Engineer: The target is a type II toxin-antitoxin system VapC family toxin from Cryptosporangium phraense.

Target sequence: MREVVVLDTNVASDLFVRRTLPRQVSEALRGASTAITFVTVGELTKWTDLRNWGSARRNQLEGWLSRHEHLEPDDAVAVTWGHLAAAAIRRGRKVSENDTWIAACCLVDGVPLATLNMKDFVGFARYHGLDLRGVEEAEELDQ

Starting minibinder: MIELNPKEYKKVRAKVVKRAKSVVEKVKAKSGKEAKKIYNDEMRKVDSAMNKYGMRDDLELLSLDDEIYDYLESQ

Computed backbone of the complex, before any changes:
């Protein structure tokens, strides 16, 4: 009876490298079954290619990814994506296509999303019912 | 994500790269829990800036992150 919580790509990346997550995110994951979307698999794969990782590090990532449930894309997700994308355009909001895919997966399955980038997903939560859990990390360029 | 014109992008990118290089230096000046704490606290802020300004695929920034990862794994 464990709640399923989807990791966005940055949360998944942080967990893989064993970074300490902010309390709000770690609390959302406590006792939860974690899941990732096909988008996150793709984004992490892209980064391993950009970094030219060897087979050993790629195998470590592949093994780690296999420990999570994977949300598969299908026509329901694609239709939902189209609705979300069009609605964002009508609100004058520019949103990442990949973040829209992640949100669509979560909405079709009715599961919450854990994120370090709340602002990227707040429109999906406010207008479309995405259960959003997490924090917005501050950036500090002027220190 | 904030879209910057090319001149502004170049300036912001230079700041992000400088900060990432500073994190590498600080992490390598420490070991164990201290090094991991610096990585957790400061590189996360760099990651936030990379996300905000659309720099998640920047090869130099990715290489600097790998440098930290390799250092921490060698401990």
């Amino acid at each position: 009876m464990r709640e399923v919580v989807v990791l966005d790509t940055n949360v998944a990346s942080d967990l893989f490298v064993r970074r300490t997550l902010p309390r709000q995110v770690s609390e959302a994951l406590r006792g939860a079954s974690t899941a990732i979307t096909f988008v996150t698999v793709g984004e992490l794969t892209k980064w391993t290619d950009l970094r030219n990782w060897g087979s050993a590090r790629r195998n470590q990532l592949e093994g780690w990814l296999s420990r999570h449930e994977h949300l598969e894309p299908d026509d329901a997700v694609a239709v939902t994506w189209g609705h979300l994308a069009a609605a964002a355009i009508r609100r004058g909001r520019k949103v990442s296509e990949n973040d829209t895919w992640i949100a669509a997966c979560c909405l079709v399955d009715g599961v919450p999303l854990a994120t370090l980038n709340m602002k990227d997903f707040v429109g999906f939560a406010r207008y479309h019912g995405l259960d959003l859990r997490g924090v917005e990390e501050a950036e500090e360029l002027d220190q | 994500m904030i879209e910057l014109n090319p001149k502004e992008y170049k300036k912001v990118r230079a700041k992000v790269v400088k900060r990432a290089k500073s994190v590498v230096e600080k992490v390598k000046a420490k070991s164990g829990k201290e090094a991991k704490k610096i990585y957790n606290d400061e590189m996360r802020k760099v990651d936030s800036a990379m996300n905000k300004y659309g720099m998640r695929d920047d090869l130099e920034l990715l290489s600097l992150d790998d440098e930290i990862y390799d250092y921490l794994e060698s401990q």

Analyst: Every structure and outcome here is predicted, not measured.

Engineer: Binder Arg19 hydrogen-bonds to the target's Glu140 backbone, and Asn40 to target Thr20. Would R19L with N40K compromise the hold?

Analyst: Yes, severely, by prediction. Leu19 has no steady partner, and Lys40 lies against target Arg18. The lost hydrogen bonds may explain it. The starting design remains the incumbent, the base for each mutant until one beats it.

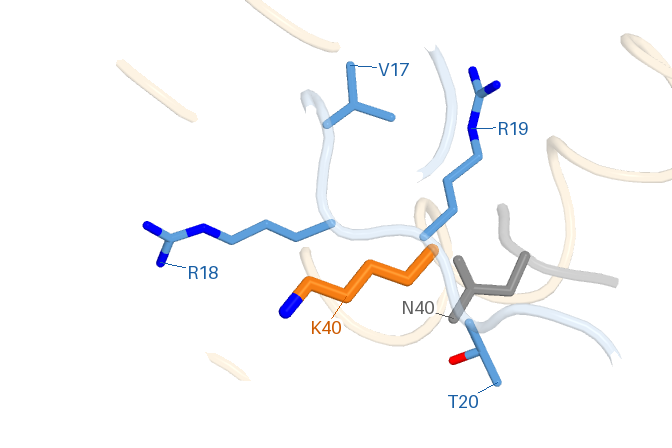
N40K, old side chain gray and new orange, with target Arg18, Arg19 and Thr20 in blue. These views use one predicted model apiece and draw its polar contacts as dashes; the discussion ignores those that don't recur across predictions.

Engineer: Next come R19H, R44E, Y53L and D65E. Arg44 touches target Thr20 and Glu137, Tyr53 grazes Leu141, and Asp65 pairs with target Arg19 and Arg51. Better, worse or the same?

Analyst: Far worse, with no reliable binding pose predicted. Glu44 might repel target Glu137, though four mutations share suspicion.

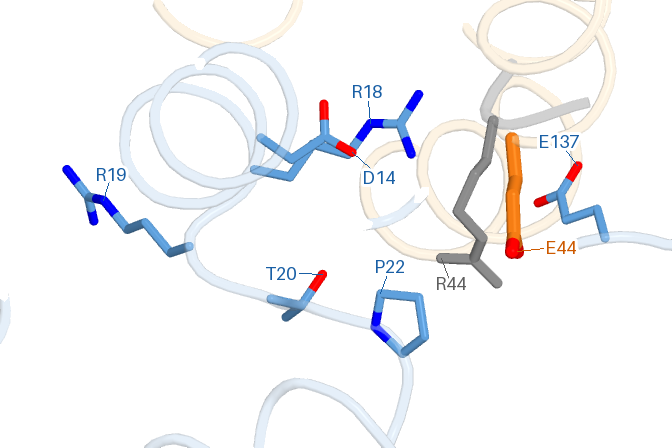
R44E beside target Thr20, Pro22 and Glu137.

Engineer: Tyr39 hydrogen-bonds to target Arg19; Leu62 rests on target Trp47, Leu50 and Arg51. Categorise Y39M with L62R.

Analyst: Strongly affinity-reducing, as modelled. Met39 loses the hydrogen bond, and Arg62 brings positive charge beside target Arg51, probably repelling it.

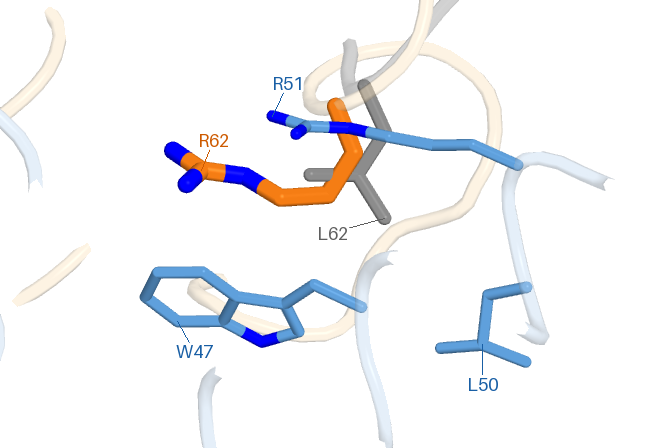
L62R with target Trp47, Leu50 and Arg51.

Engineer: Lys15 pairs with target Asp142; Asn51 hydrogen-bonds to target Asn117 and Asp120. Would K15N with N51D loosen the hold?

Analyst: Yes, it is predicted to. The salt bridge goes, and Asp51 bonds to target Asn10 instead, perhaps because aspartate cannot donate hydrogen bonds as an amide does.

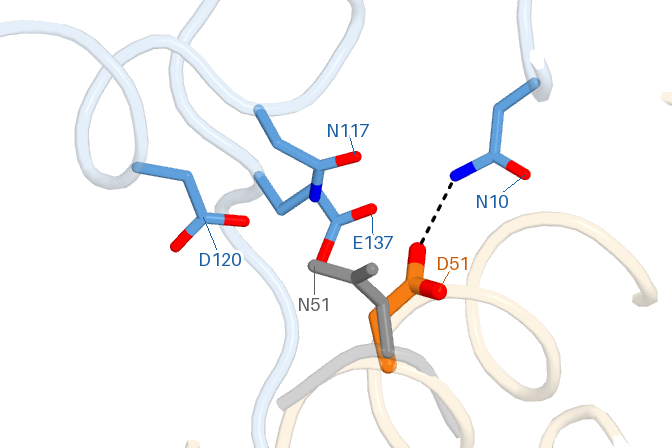
N51D among target Asn10, Asn117 and Asp120.

Engineer: How does M1A, R44F, D57N and D70S compare? Met1 grazes target Asp120, Arg44 bonds to Thr20, and Asp57 and Asp70 pair with target Lys46 and Arg57, respectively.

Analyst: Far worse, with no dependable computed pose. Removing two salt-bridging acids may contribute.

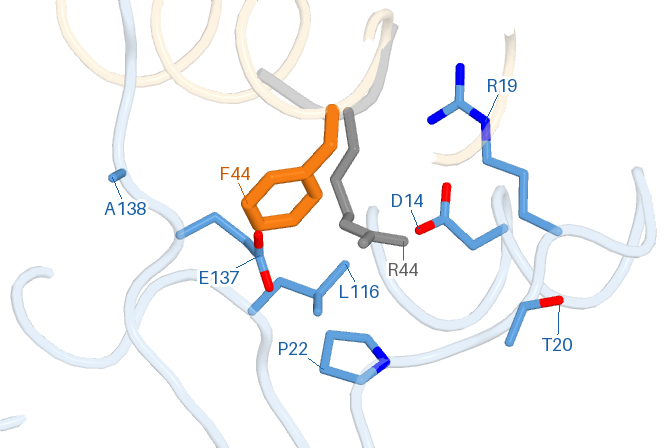
R44F overlaid on the incumbent's pose, near target Thr20, Pro22 and Glu137.

Engineer: Categorise N40M, N51A, L62F and D66F. Both asparagines hydrogen-bond to the target, Leu62 meets its Trp47, and Asp66 bridges its Arg51 and Arg57.

Analyst: Predicted to be sharply affinity-reducing. No convincing complex emerges, plausibly because three polar anchors go together.

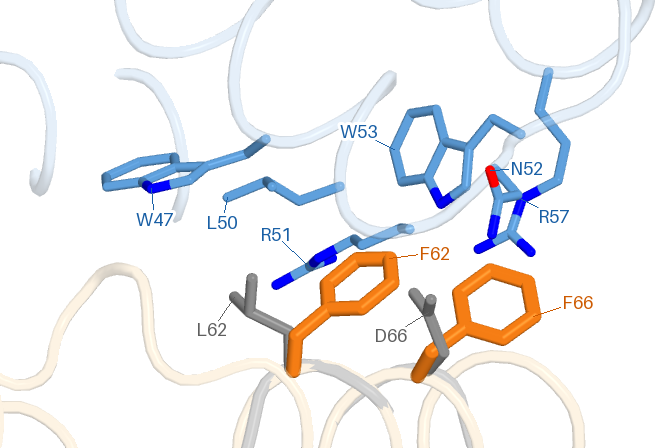
D66F and L62F overlaid on the incumbent's pose, near target Trp47, Arg51 and Arg57.

Engineer: Would N51S with D66W weaken the hold? Asn51 engages target Asn117, and Asp66 bonds to target Trp53 besides those arginines.

Analyst: Yes, greatly, the predictions say, leaving the pose uncertain. Bulky, neutral tryptophan probably suits that positive patch poorly.

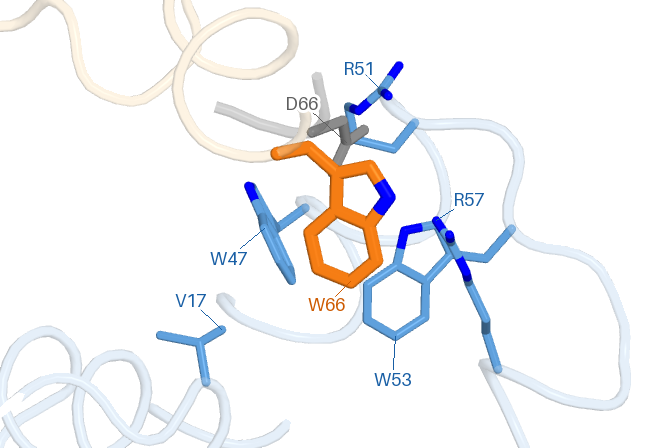
D66W beside target Arg51, Trp53 and Arg57.

Engineer: Is V12Y with D66E better, worse or the same? Val12 skims target Leu141; Asp66 has those same partners.

Analyst: Worse, as computed. Tyr12 brushes target Asp142. Glu66 keeps both salt bridges but loses the bond to target Trp53, suggesting length matters alongside charge.

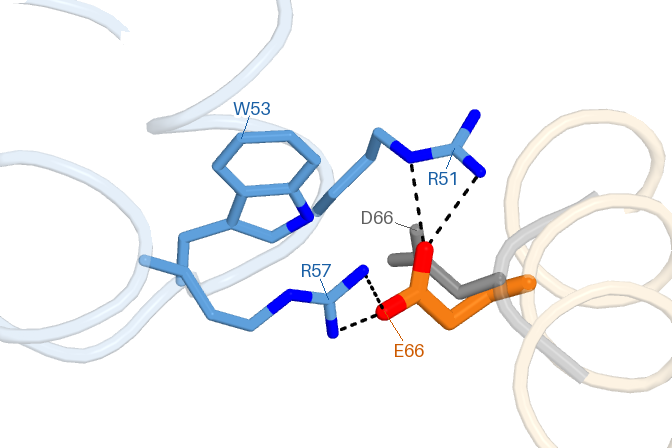
D66E with target Arg51, Trp53 and Arg57.

Engineer: Categorise N51H, R56W, L59M and L62Y. Asn51 bonds to target Asp120, Arg56 pairs with target Glu43, and both leucines touch target Leu50.

Analyst: Heavily affinity-reducing in prediction, without a trustworthy pose. Three new rings may crowd the interface.

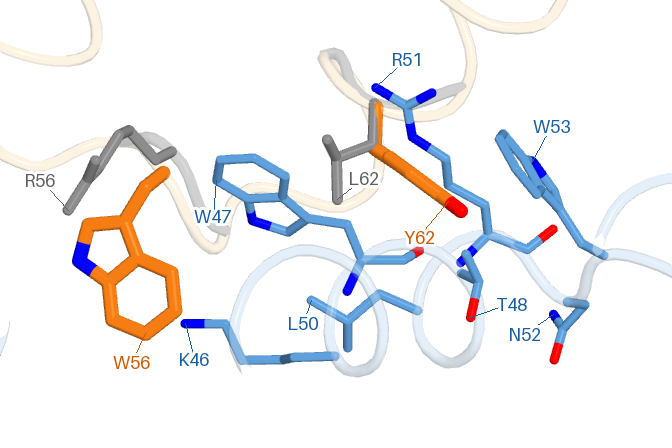
R56W and L62Y overlaid on the incumbent's pose, near target Trp47 and Leu50.

Engineer: Lys52 pairs with target Glu139; Leu62 sits against target Trp47. Would K52N with L62W compromise the hold?

Analyst: Unlikely; the predicted hold stays about the same, so neither is kept. Asn52 hydrogen-bonds to target Lys119 and Glu139. Trp62 still meets target Trp47 and Arg51, so a large ring seems tolerable there.

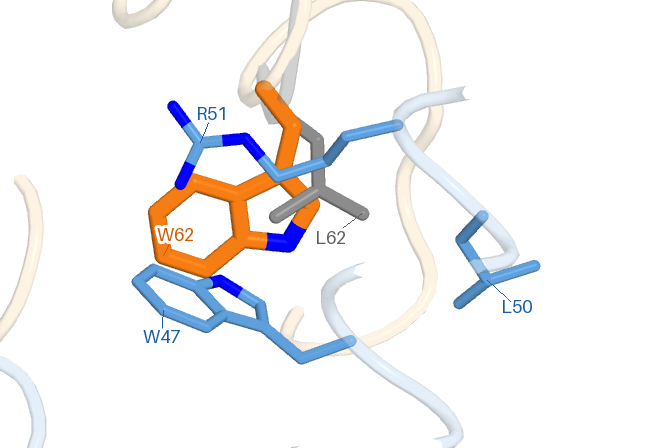
L62W against target Trp47, Leu50 and Arg51.

Engineer: How does D47W with L62A compare? Asp47 pairs with target Arg19 near target Asp14, and Leu62 covers target Trp47.

Analyst: Far worse, with no settled pose predicted. Added bulk at binder position 47 or lost packing at 62 could be responsible.

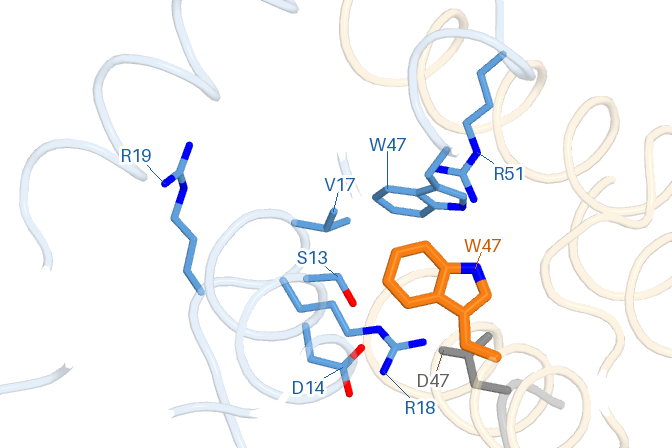
D47W near target Asp14, Val17 and Arg19.

Engineer: Categorise E3F, M43N, K45I and D66Q. The old residues contact target Lys94, Arg19, Glu140 and the Arg51/Arg57 pair, respectively.

Analyst: Affinity-reducing, as modelled. Gln66 hydrogen-bonds to target Arg51 and Trp53, but salt bridges vanish at binder positions 3, 45 and 66, a likely cost.

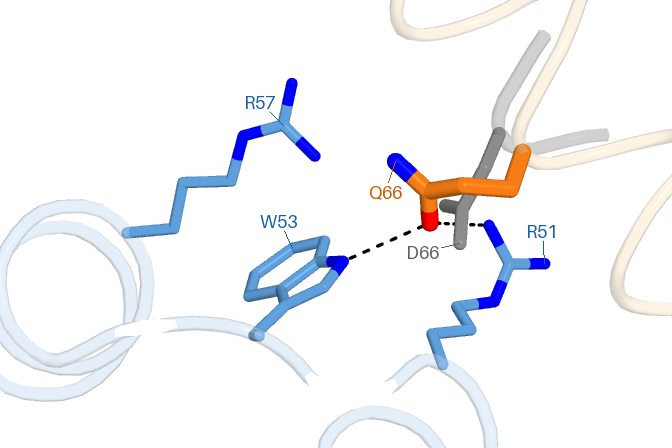
D66Q beside target Arg51, Trp53 and Arg57.

Engineer: Asp47 sits by target Asp14 and Arg19, and Leu59 on target Leu50. Would D47S with L59T loosen the hold?

Analyst: Unlikely; the hold is predicted to tighten, making this the incumbent. Thr59 still touches Leu50, while Ser47 only grazes Arg19. Relieving repulsion from Asp14 may outweigh the lost salt bridge, though neither mutation is tested alone.

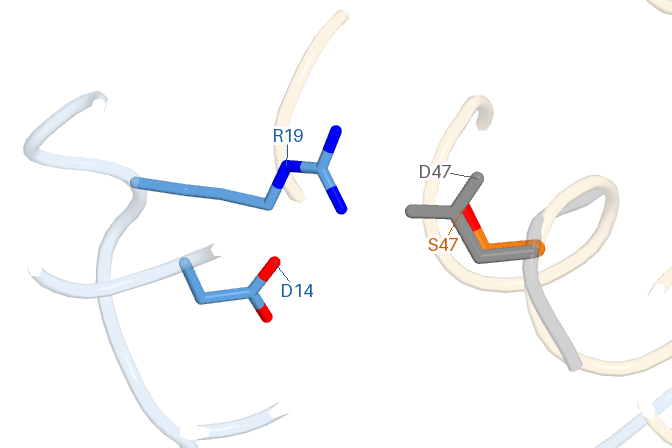
D47S with target Asp14 and Arg19.

Engineer: Is E3F, Y39L, K52N and E73Q better, worse or the same? Glu3, Tyr39 and Lys52 contact target Lys94, Arg19 and Glu139, respectively; Glu73 has no steady partner.

Analyst: Far better, by prediction, and all four join the incumbent. Leu39 lies against target Arg18 and Thr20, Asn52 bonds to target Lys119, and Gln73 to target Arg19. Phe3 makes no lasting contact. The new packing and bonds may help, but their shares are unknown.

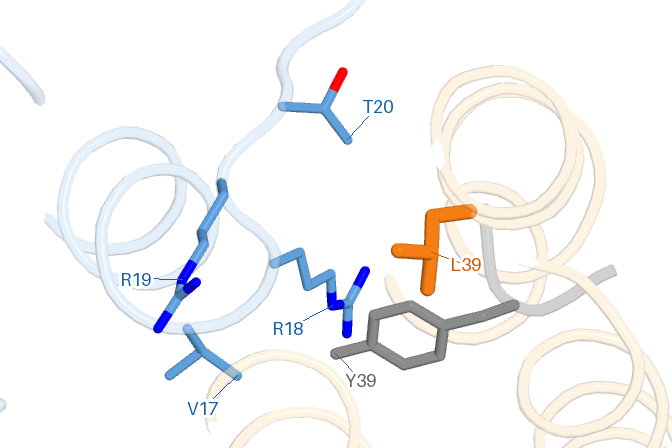
Y39L beside target Arg18, Arg19 and Thr20.

Engineer: Categorise L39M, R56N, T59K and D70E. The current residues meet target Arg18, Glu43, Leu50 and Arg57, in that order.

Analyst: Expected to be strongly affinity-reducing, with the pose unresolved. Losing Arg56's salt bridge is one plausible cause.

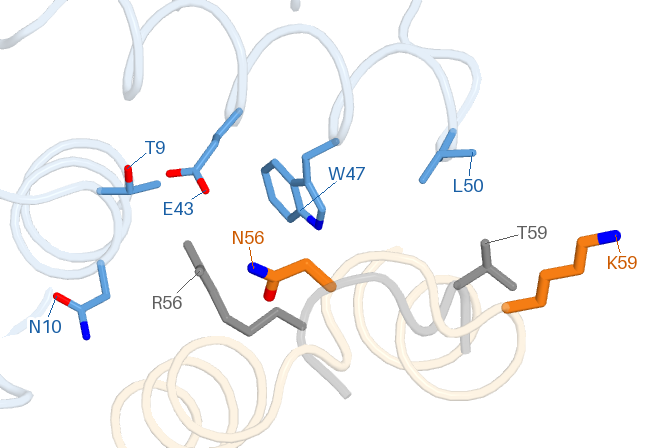
R56N and T59K near target Glu43, Trp47 and Leu50.

Engineer: Would F3Y, K36E, N52S and Y69W weaken the hold? Phe3 lacks a partner, Lys36 touches target Thr20, Asn52 target Lys119, and Tyr69 target Phe16 and Val17.

Analyst: Unlikely; the computed hold is similar, and the incumbent stays. Trp69 preserves the packing, and Glu36 gains a bond to Thr20, perhaps offsetting the one lost to Lys119.

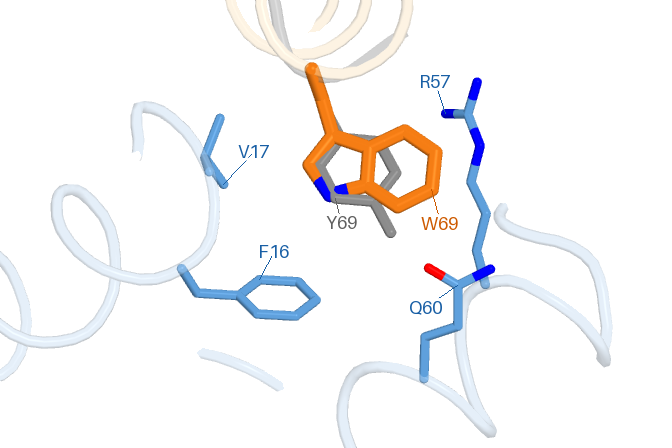
Y69W against target Phe16, Val17, Arg57 and Gln60.

Engineer: How does V16T, D70N, L72E and Q73L compare? Val16 touches target Leu141, Asp70 pairs with target Arg57, and Leu72 and Gln73 engage target Arg19.

Analyst: Far worse, as predicted. Glu72 gains a salt bridge to Arg19, but Asn70 keeps only a hydrogen bond, and binder positions 16, 36 and 39 lose their packing, probably outweighing that gain.

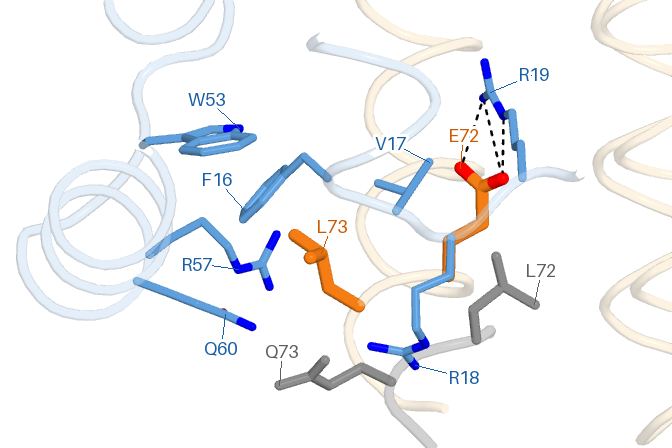
L72E and Q73L near target Phe16, Val17, Arg19 and Arg57.

Engineer: Categorise R19D, N40F, R56D and T59D. Binder Arg19 skims target Leu141; the others contact target Thr20, Glu43 and Leu50, respectively.

Analyst: Severely affinity-reducing in prediction, with no credible pose. Asp56 could repel target Glu43, and Phe40 cannot make side-chain hydrogen bonds.

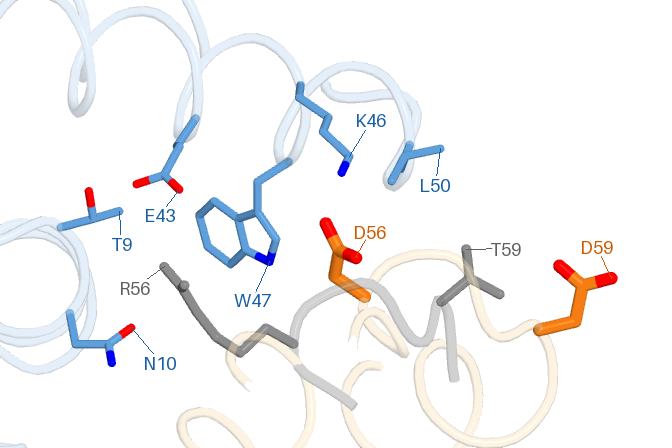
R56D and T59D near target Glu43, Lys46 and Leu50.

Engineer: Would N40S, R44K, S48F and N52E compromise the hold? Asn40 bonds to target Thr20 and Leu21, Arg44 and Ser48 to target Glu137, and Asn52 to target Lys119.

Analyst: Yes, a large loss is predicted. Ser40 and Lys44 scarcely reach their partners, and Phe48 trades a hydrogen bond for packing. Glu52 pairs with Lys119 but may be repelled by target Asp120 and Glu136.

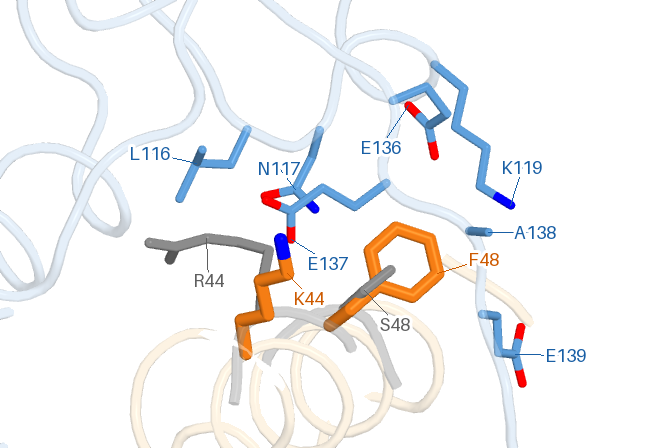
R44K and S48F beside target Glu137 and Ala138.

Engineer: Which design is best overall?

Analyst: The incumbent carrying E3F, Y39L, D47S, K52N, L59T and E73Q, predicted to bind far better than the start.

Final sequence: MIFLNPKEYKKVRAKVVKRAKSVVEKVKAKSGKEAKKILNDEMRKVSSAMNNYGMRDDTELLSLDDEIYDYLQSQ

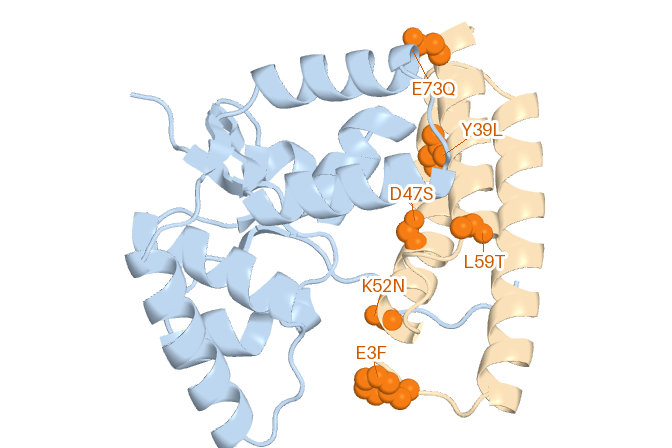
The final complex, target pale blue and binder pale orange, with mutated side chains as orange spheres.

Engineer: What does this target want from a binder?

Analyst: The predictions favor acids on the binder's third helix, at 65, 66 and 70, facing target Arg18, Arg51 and Arg57, with aspartate preferred at 66. They also favor a sizeable hydrophobic residue at 62 against target Trp47, an aromatic at 69 against target Phe16 and Val17, and Leu72 and Gln73 beside target Arg19. In the preceding loop, Arg56 and Asp57 complement target Glu43 and Lys46.

On the second helix, they favor Leu39 and Asn40 at target Thr20, Arg44 and Ser48 at target Glu137, a small neutral residue at 47, and amides at 51 and 52 for target Asn117, Lys119 and Asp120.

Because the mutations come in groups, the warnings are inferences: avoid positive charge at binder position 62, acids at 44, 51, 52 or 56, bulky rings at 47 or 66, and replacing Asn40 or Arg56.